Nanobody variants against a translational machinery protein from Massilia eurypsychrophila

The site on this Massilia eurypsychrophila translational machinery protein posed a mixed chemical problem: a strand offered backbone hydrogen bonds, while the helix beside it interspersed nonpolar side chains with polar and charged ones. All binding outcomes here were predictions, drawn from computed structures of the complex rather than from measurements.

Target, possibly a single domain: MSFNNAVVWIDHTKAQVIHFNADAADSESMKTHSTHPHPHQRHGDTHANEDDNTRFFDDIAAALTDAQQILVVGPAQEKTVFVSHLTATMPALAEKIKAVETVDHPSNGELLAHARKYFVSAGGLR

Starting nanobody: EVQLVESGGGLVQAGGFLRLSCELRGSKLSTSIMAWFRQAPGKEREFVAGMLKIPFYAEFVKGRFTISRDNAKSTVYLQMSSLKPEDTAIYFCARALELEDIEDPGAEHYWGRGTQVTVSS

In silico complex, binder last:
């Protein structure tokens, strides 16, 4: 069963993605840092990958592709840089982002509860 | 010439609500990065909310405020609810030059003159 809602928390070192509805949730983590070898990347053939932040953001975007509503959160500027990256490179996905909020280091349970509360009040939890 | 005209401030009791308005003149709202900041006496100016298309909110907002825009009226709004005495401040409308700077009060923004919000206990 696919989940219609997602939240991503992003900081300098990692991202936590949770897909959810009112009853269930599924989460995954991604780390900033080099992804070599990167088995899902197709561009390693002929050129050096010189921007590990771009790879990190692209990995997050791939995790969010199936969501219909997205909440982006984080403690610092990485959430804003990520949204700017998506707006420039994947505008259809960026249009699914409903808000960007500052949230300091939640547990997974706190993140899920926050995101559920957000969508109940903002546009309906689906 | 870019001009920002705030309105809607006033005195309200705790738990109350206000809607602030900011009219953008001299530029197209639909392509403008707009933000609200606030400054309480003796404190530094701090980000409240902003948007180009996607709304951004400071942590203290906690779902109490909503930013929105009406492109036909060239106006951005801050709907404030569940107001607390700690929300007492001058609220400034701003137009950011870059999205990455939307939350930064020290960045190069166009600024309105501000509107006072006072929340009594």
């Amino acid at each position: 069963m696919s989940f219609n809602n997602a939240v991503v928390w992003i900081d300098h070192t990692k991202a936590q993605v949770i897909h959810f509805n009112a009853d269930a949730a599924d989460s995954e983590s991604m780390k900033t840092h080099s992804t070599h070898p990167h088995p899902h990347q197709r561009h390693g053939d002929t050129h050096a990958n010189e921007d590990d932040n771009t790879r990190f953001f692209d990995d997050i975007a791939a995790a969010l592709t199936d969501a219909q509503q997205i909440l982006v959160v984080g403690p610092a500027q990485e959430k804003t840089v990520f949204v700017s990256h998506l707006t420039a490179t994947m505008p259809a996905l960026a249009e699914k982002i409903k808000a960007v909020e500052t949230v300091d280091h939640p547990s997974n349970g706190e993140l899920l509860a926050h995101a559920r509360k957000y969508f109940v009040s903002a546009g309906g939890l689906r | 010439e870019v001009q920002l005209v705030e309105s809607g401030g006033g005195l309200v009791q705790a738990g109350g609500f206000l809607r602030l308005s900011c009219e953008l003149r001299g530029s197209k709202l639909s392509t403008s990065i707009m933000a609200w900041f606030r400054q309480a006496p003796g404190k530094e100016r701090e980000f409240v909310a902003g948007m180009l298309k996607i709304p951004f909110y400071a942590e203290f907002v906690k779902g109490r405020f909503t930013i929105s825009r009406d492109n036909a009226k060239s106006t951005v709004y801050l709907q404030m609810s569940s107001l607390k005495p700690e929300d007492t401040a001058i609220y400034f409308c701003a137009r950011a030059l870059e999205l990455e700077d939307i939350e930064d009060p020290g960045a190069e923004h166009y600024w309105g003159r501000g509107t006072q919000v006072t929340v009594s206990s």

Numbering runs sequentially along each chain, not by an antibody scheme. Initially, binder CDR2 residues 54 to 59 lay along target residues 97 to 102, with backbone hydrogen bonds from Pro55 and Tyr57. The binder's CDR3 met the target helix through Leu99, Glu100 and Glu103. Every change below was in the binder, and the incumbent means the best design at that point.

Variant 1. Ser32 to Ala with Glu100 to Leu gave a stronger predicted binder than the start and became the incumbent. In CDR3, Glu100 had hydrogen-bonded to target Ser84, whereas leucine rested against target Thr80 and Val81. A nonpolar side chain plausibly suited those methyl groups, although the CDR1 change, which made no steady contact, may have contributed.

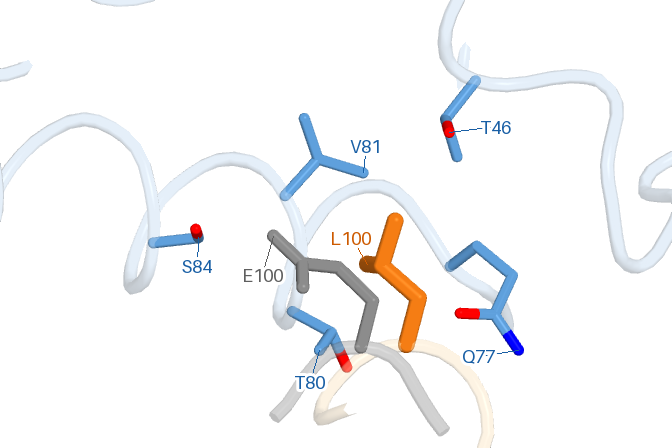
Binder Glu100 to Leu near target Gln77, Thr80, Val81 and Ser84, with the old side chain gray, the new one orange and target residues blue. Only one of the repeated predictions is pictured each time, with dashes for its possible hydrogen bonds; the text follows the consensus of the predictions, so the two can differ.

Variant 2. With Thr31 to Ser, Ala58 to Gly and Leu97 to Glu, modelled engagement intensified, and all three were carried forward. Position 58 only grazed target Thr102 before and after, and the others had no lasting contact, leaving the gain unexplained.

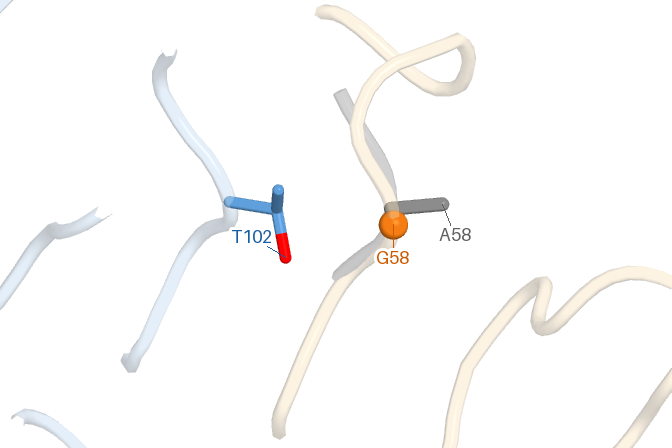
Binder Ala58 to Gly beside target Thr102.

Variant 3. Lys53 to Ser, Gly106 to Asp and His109 to Lys yielded a binder predicted to be about equivalent to the incumbent, which stayed. None of these positions steadily touched the target. Binder Phe56 picked up target Val83 without evident benefit.

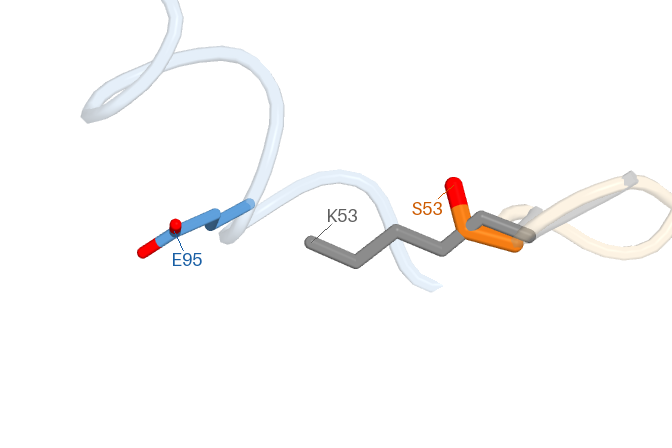
Binder Lys53 to Ser near target Glu95.

Variant 4. With Ile54 to Leu, Gly58 to Ser and Leu100 to Tyr, one would expect far weaker binding. The incumbent's Ile54 had lain against target Ile97 and Ala99, and its Leu100 against the helix. The variant had no reliable modelled placement, so the responsible change could not be identified.

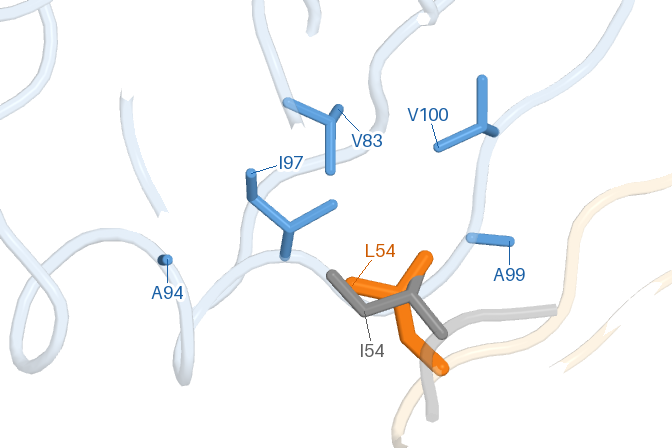
Binder Ile54 to Leu among target Val83, Ala94, Ile97, Ala99 and Val100.

Variant 5. Gly106 to Asp and His109 to Lys were evaluated as a pair, and the predicted effect was neutral. Both CDR3 positions remained clear of the target, and the incumbent stood.

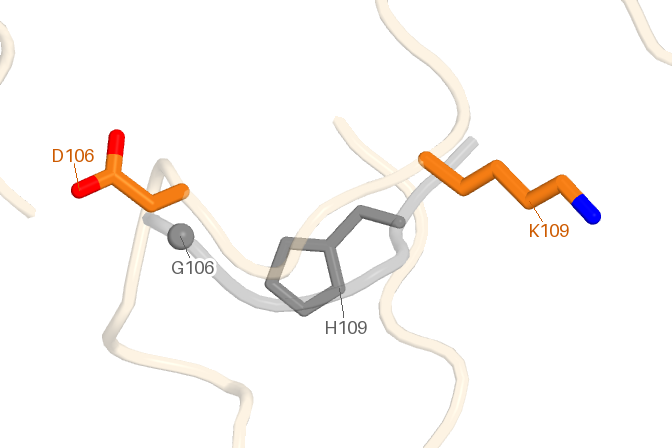
Binder Gly106 to Asp and His109 to Lys, with no target residue close enough to draw.

Variant 6. Phe56 to Ile, Tyr57 to Glu and Glu59 to Gln produced a much weaker predicted binder. Binder Phe56 had spanned target Thr80 and Val100, helix and strand, while Tyr57 covered target Ala99 and Glu101. No trustworthy arrangement emerged. Losing both rings and placing a carboxylate near target Glu101 may have outweighed any relief from removing binder Glu59's charge near target Asp104.

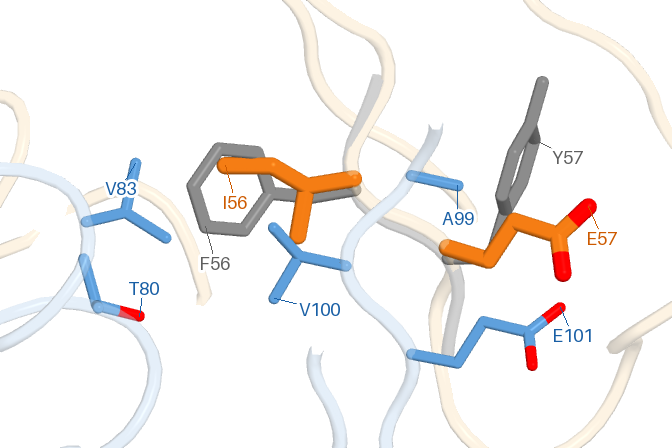
Binder Tyr57 to Glu and Phe56 to Ile, laid onto the earlier design's pose, near target Thr80, Val83, Val100 and Glu101.

Variant 7. After Pro55 to Leu, Phe56 to Tyr and Leu100 to Tyr, predicted engagement waned sharply. Binder Pro55 had nestled against target Lys98 and Ala99, and the other two residues had met target Thr80. All three nonpolar contacts received larger side chains, possibly crowding the interface, but the complex was too uncertain to tell.

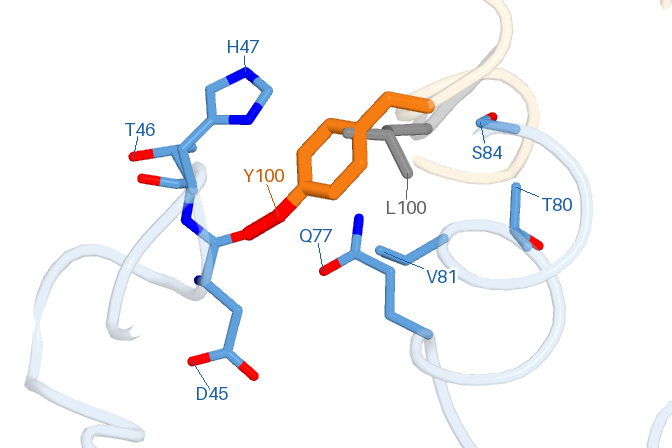
Binder Leu100 to Tyr near target Gln77, Thr80, Val81 and Ser84.

Variant 8. Leu52 to Asn, Gly106 to Asp and His109 to Lys gave an improved binder in the models, and it became the incumbent. Because the last two had been neutral in variant 5, the gain pointed to Asn52, at least in their company. None made steady target contact, so an indirect effect on CDR2 shape was only a possibility.

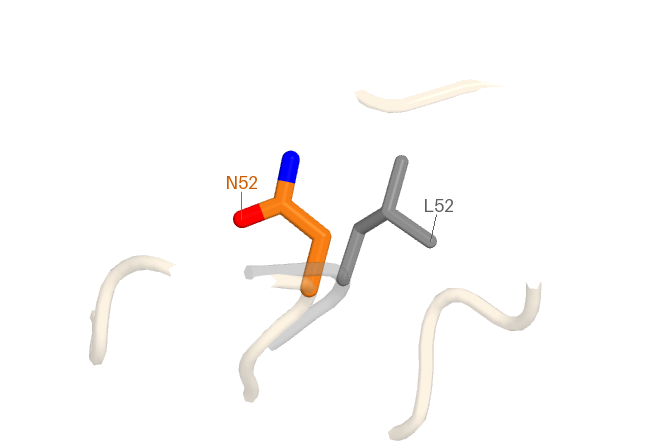
Binder Leu52 to Asn, with no target residue within drawing range.

Variant 9. With Lys53 to Ser and Glu98 to Asp, one would expect binding about as tight as the incumbent's. Neither position held a target contact before or after, and neither change was kept.

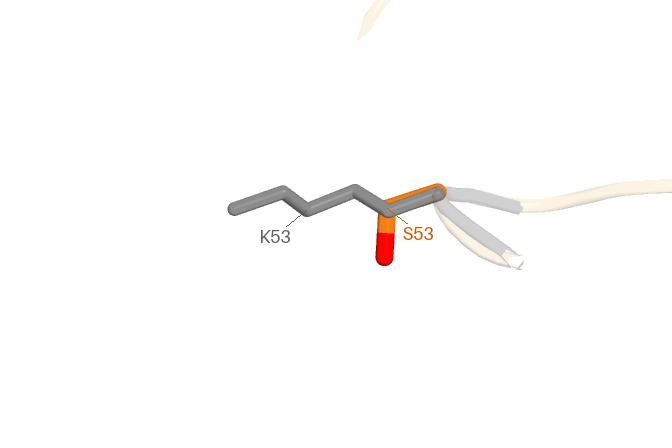
Binder Lys53 to Ser, with no target residue near enough to show.

Variant 10. For Phe56 to Thr, Gly58 to Leu and Leu99 to Arg, the computed call was strongly unfavorable. The changes removed the ring between target helix and strand, added bulk beside target Thr102, and charged a position that had leaned on target Ser84. Without a dependable binding geometry, their effects could not be separated.

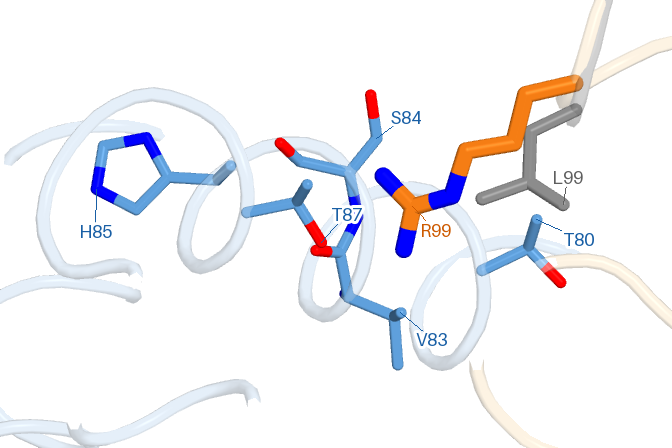
Binder Leu99 to Arg, laid onto the earlier design's pose, near target Thr80, Val83, Ser84 and His85.

Variant 11. Pro55 to Tyr with Glu103 to Asp made a far weaker predicted binder. Tyr55 kept the backbone bond to target Val100 but lost target Lys98. Asp103 hydrogen-bonded to target Gln77 and Thr80 in place of the salt bridge to target Lys79, perhaps for lack of reach. Binder Tyr57 also left target Ala99, and binder Leu100 lost a backbone hydrogen bond that the incumbent made to target Gln77.

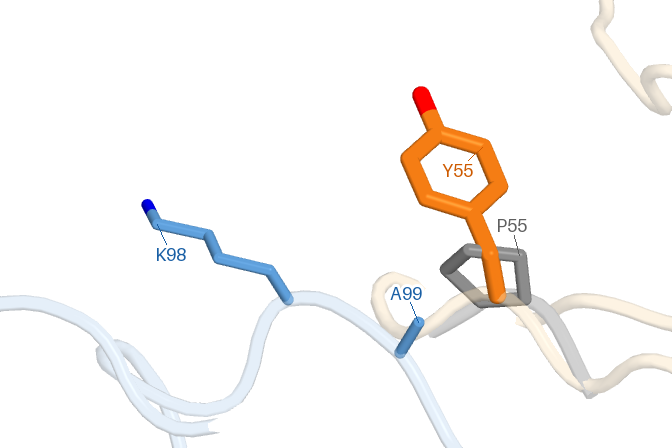
Binder Pro55 to Tyr beside target Lys98 and Ala99.

Variant 12. With Gly58 to Arg and Leu99 to Ile, modelled engagement fell steeply. Arg58 pressed on target Thr102, and position 99 moved from target Ser84 to Thr80. Binder Glu59 exchanged packing on target Thr102 for a backbone bond to it and contact with target Val103, while binder Glu103 also bonded to that threonine. These added contacts did not explain the loss.

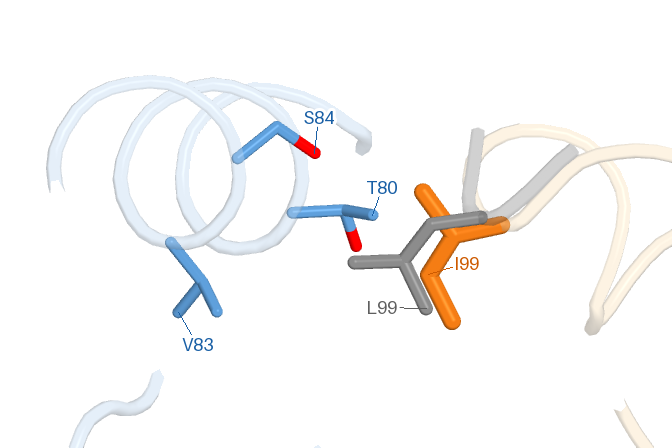
Binder Leu99 to Ile near target Thr80, Val83 and Ser84.

Variant 13. Pro55 to Leu, Leu100 to Pro and Pro105 to Ala left the binder severely compromised in the predictions. Leu55 retained only the backbone bond to target Val100, and binder Tyr57 lost target Ala99. Pro100 met target Ser84 instead of Gln77, Thr80 and Val81, suggesting a displaced CDR3. Position 105 stayed out of contact.

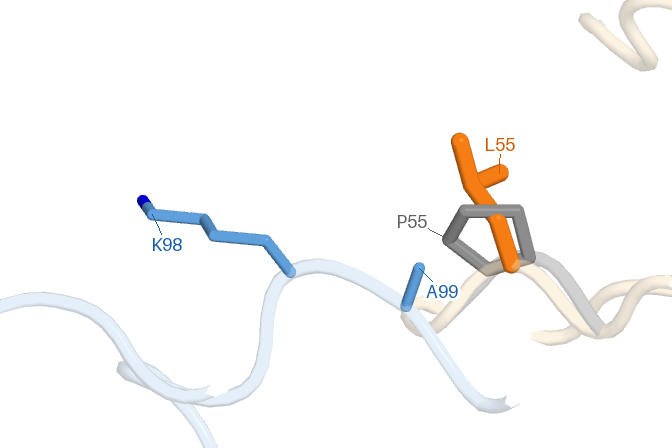
Binder Pro55 to Leu beside target Lys98 and Ala99.

Variant 14. With Ile54 to Leu, Tyr57 to Val and Glu59 to Tyr, one would expect weaker binding. Leu54 extended its contacts to target Val83, Lys98 and Val100, and both Tyr59 and binder Lys62 reached target Val103. Val57 preserved the backbone bonds to target Val100 and Thr102 but no longer covered Ala99 and Glu101. The missing ring may have mattered more than the additions.

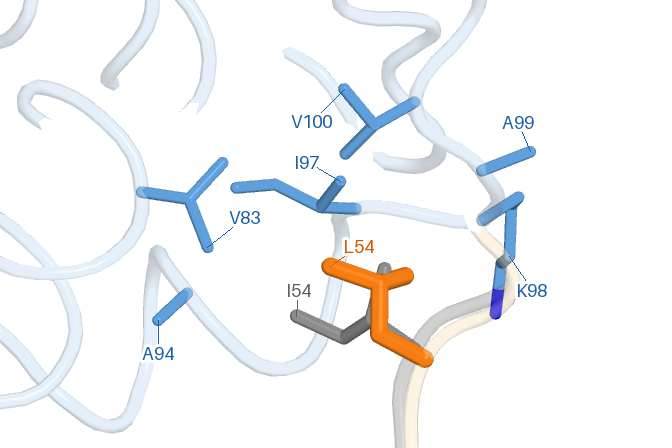
Binder Ile54 to Leu among target Val83, Ile97, Lys98, Ala99 and Val100.

Variant 15. Pro55 to Leu, Gly58 to Ala and Leu100 to Lys were judged highly unfavorable for predicted binding. Leu55 gained a backbone bond to target Lys98 but stopped packing against it, and binder Tyr57 again lost target Ala99. Ala58 still only brushed target Thr102. Lys100 merely skimmed target Thr80 and Ser84, consistent with charge being a poor substitute for leucine's nonpolar fit.

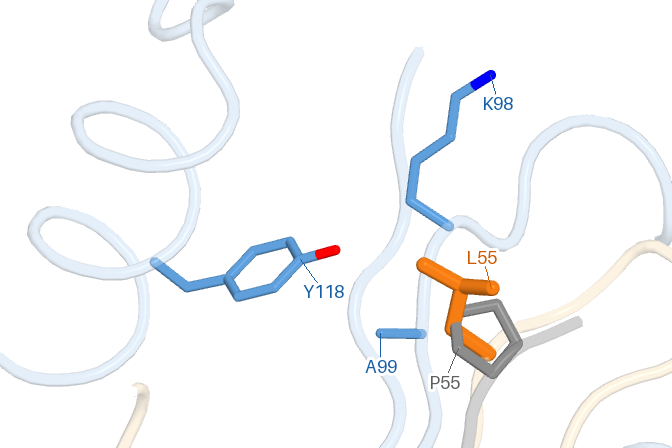
Binder Pro55 to Leu near target Lys98, Ala99 and Tyr118.

Variant 16. Phe56 to Met with Tyr57 to Trp gave a much weaker predicted binder. Both new residues made only glancing contact with target Val100, and position 57's backbone bonds disappeared. Hydrophobicity alone seemed insufficient without the original shapes.

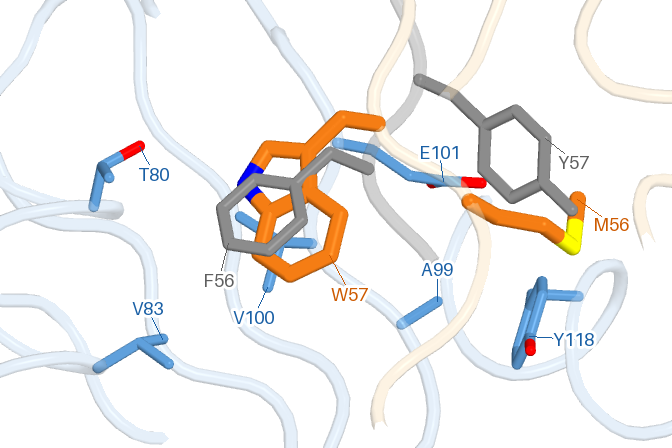
Binder Tyr57 to Trp and Phe56 to Met near target Thr80, Ala99, Val100 and Glu101.

Variant 17. With Pro55 to Ile, Phe56 to Asp and Glu103 to Asp, predicted engagement dropped greatly, and no convincing complex formed. A carboxylate at the largely nonpolar contact with target Thr80 and Val100 was a plausible liability, as were losing the proline and shortening the partner of target Lys79.

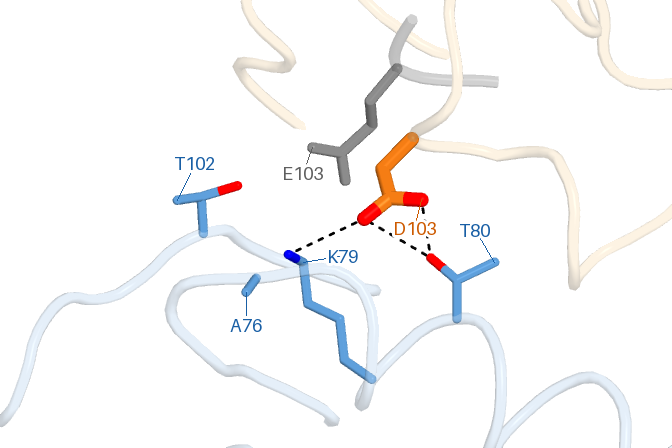
Binder Glu103 to Asp near target Lys79, Thr80 and Thr102.

Variant 18. Pro55 to Tyr, Phe56 to Ile and Leu99 to Ser resulted in a heavily compromised predicted binder. Its position on the target was unresolved. The original residues had contacted both target strand and helix, so the changes may have loosened both footholds.

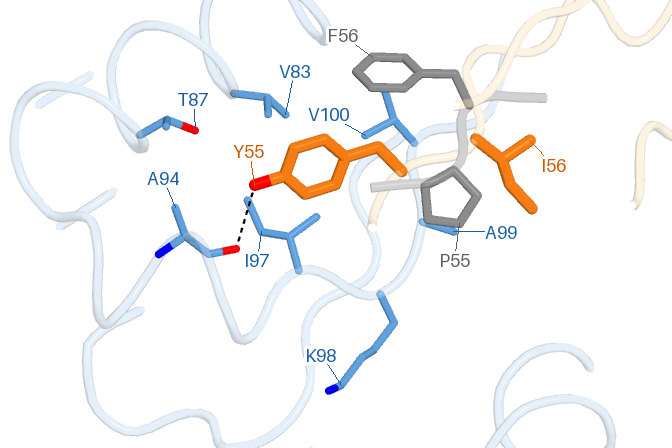
Binder Pro55 to Tyr and Phe56 to Ile near target Val83, Lys98, Ala99 and Val100.

The best design was variant 8, predicted to bind far better than the start, with a confidently modelled interface. It carried Thr31 to Ser, Ser32 to Ala, Leu52 to Asn, Ala58 to Gly, Leu97 to Glu, Glu100 to Leu, Gly106 to Asp and His109 to Lys.

Final nanobody: EVQLVESGGGLVQAGGFLRLSCELRGSKLSSAIMAWFRQAPGKEREFVAGMNKIPFYGEFVKGRFTISRDNAKSTVYLQMSSLKPEDTAIYFCARAEELLDIEDPDAEKYWGRGTQVTVSS

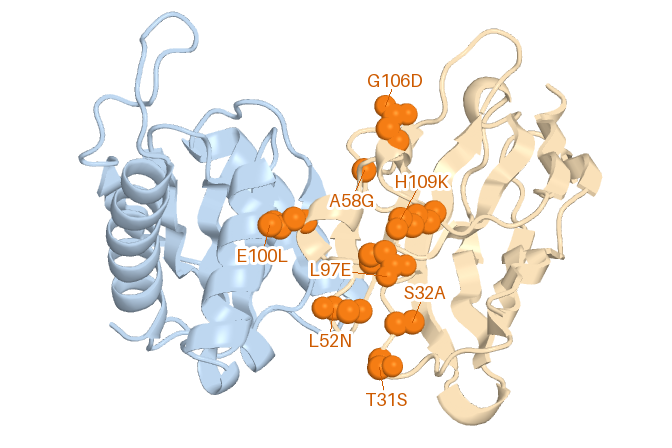
The final complex, target pale blue and binder pale orange, with side chains that differ from the start as orange spheres.

Overall, the predictions favored a binder whose CDR2 paired its backbone with target Val100 and Thr102. The preferred side chains were aliphatic Ile54 on target Ile97 and Ala99, compact Pro55 on target Lys98 and Ala99, aromatic Phe56 between target Thr80 and Val100, and Tyr57 over target Ala99 and Glu101. Against the target helix, they favored nonpolar Leu99 on Ser84 and Leu100 on Thr80 and Val81, with the long, acidic Glu103 reaching Lys79. Outside the close contacts, binder Asn52 was favored, and Gly58 accompanied a gain.

The predictions argued against replacing binder Pro55, Phe56 or Tyr57, enlarging position 58, shortening Glu103, or putting charge, proline or tyrosine at position 100. These changes were always tried in combinations, so the individual preferences remain inferences, and extra contacts alone were no guide to better predicted binding.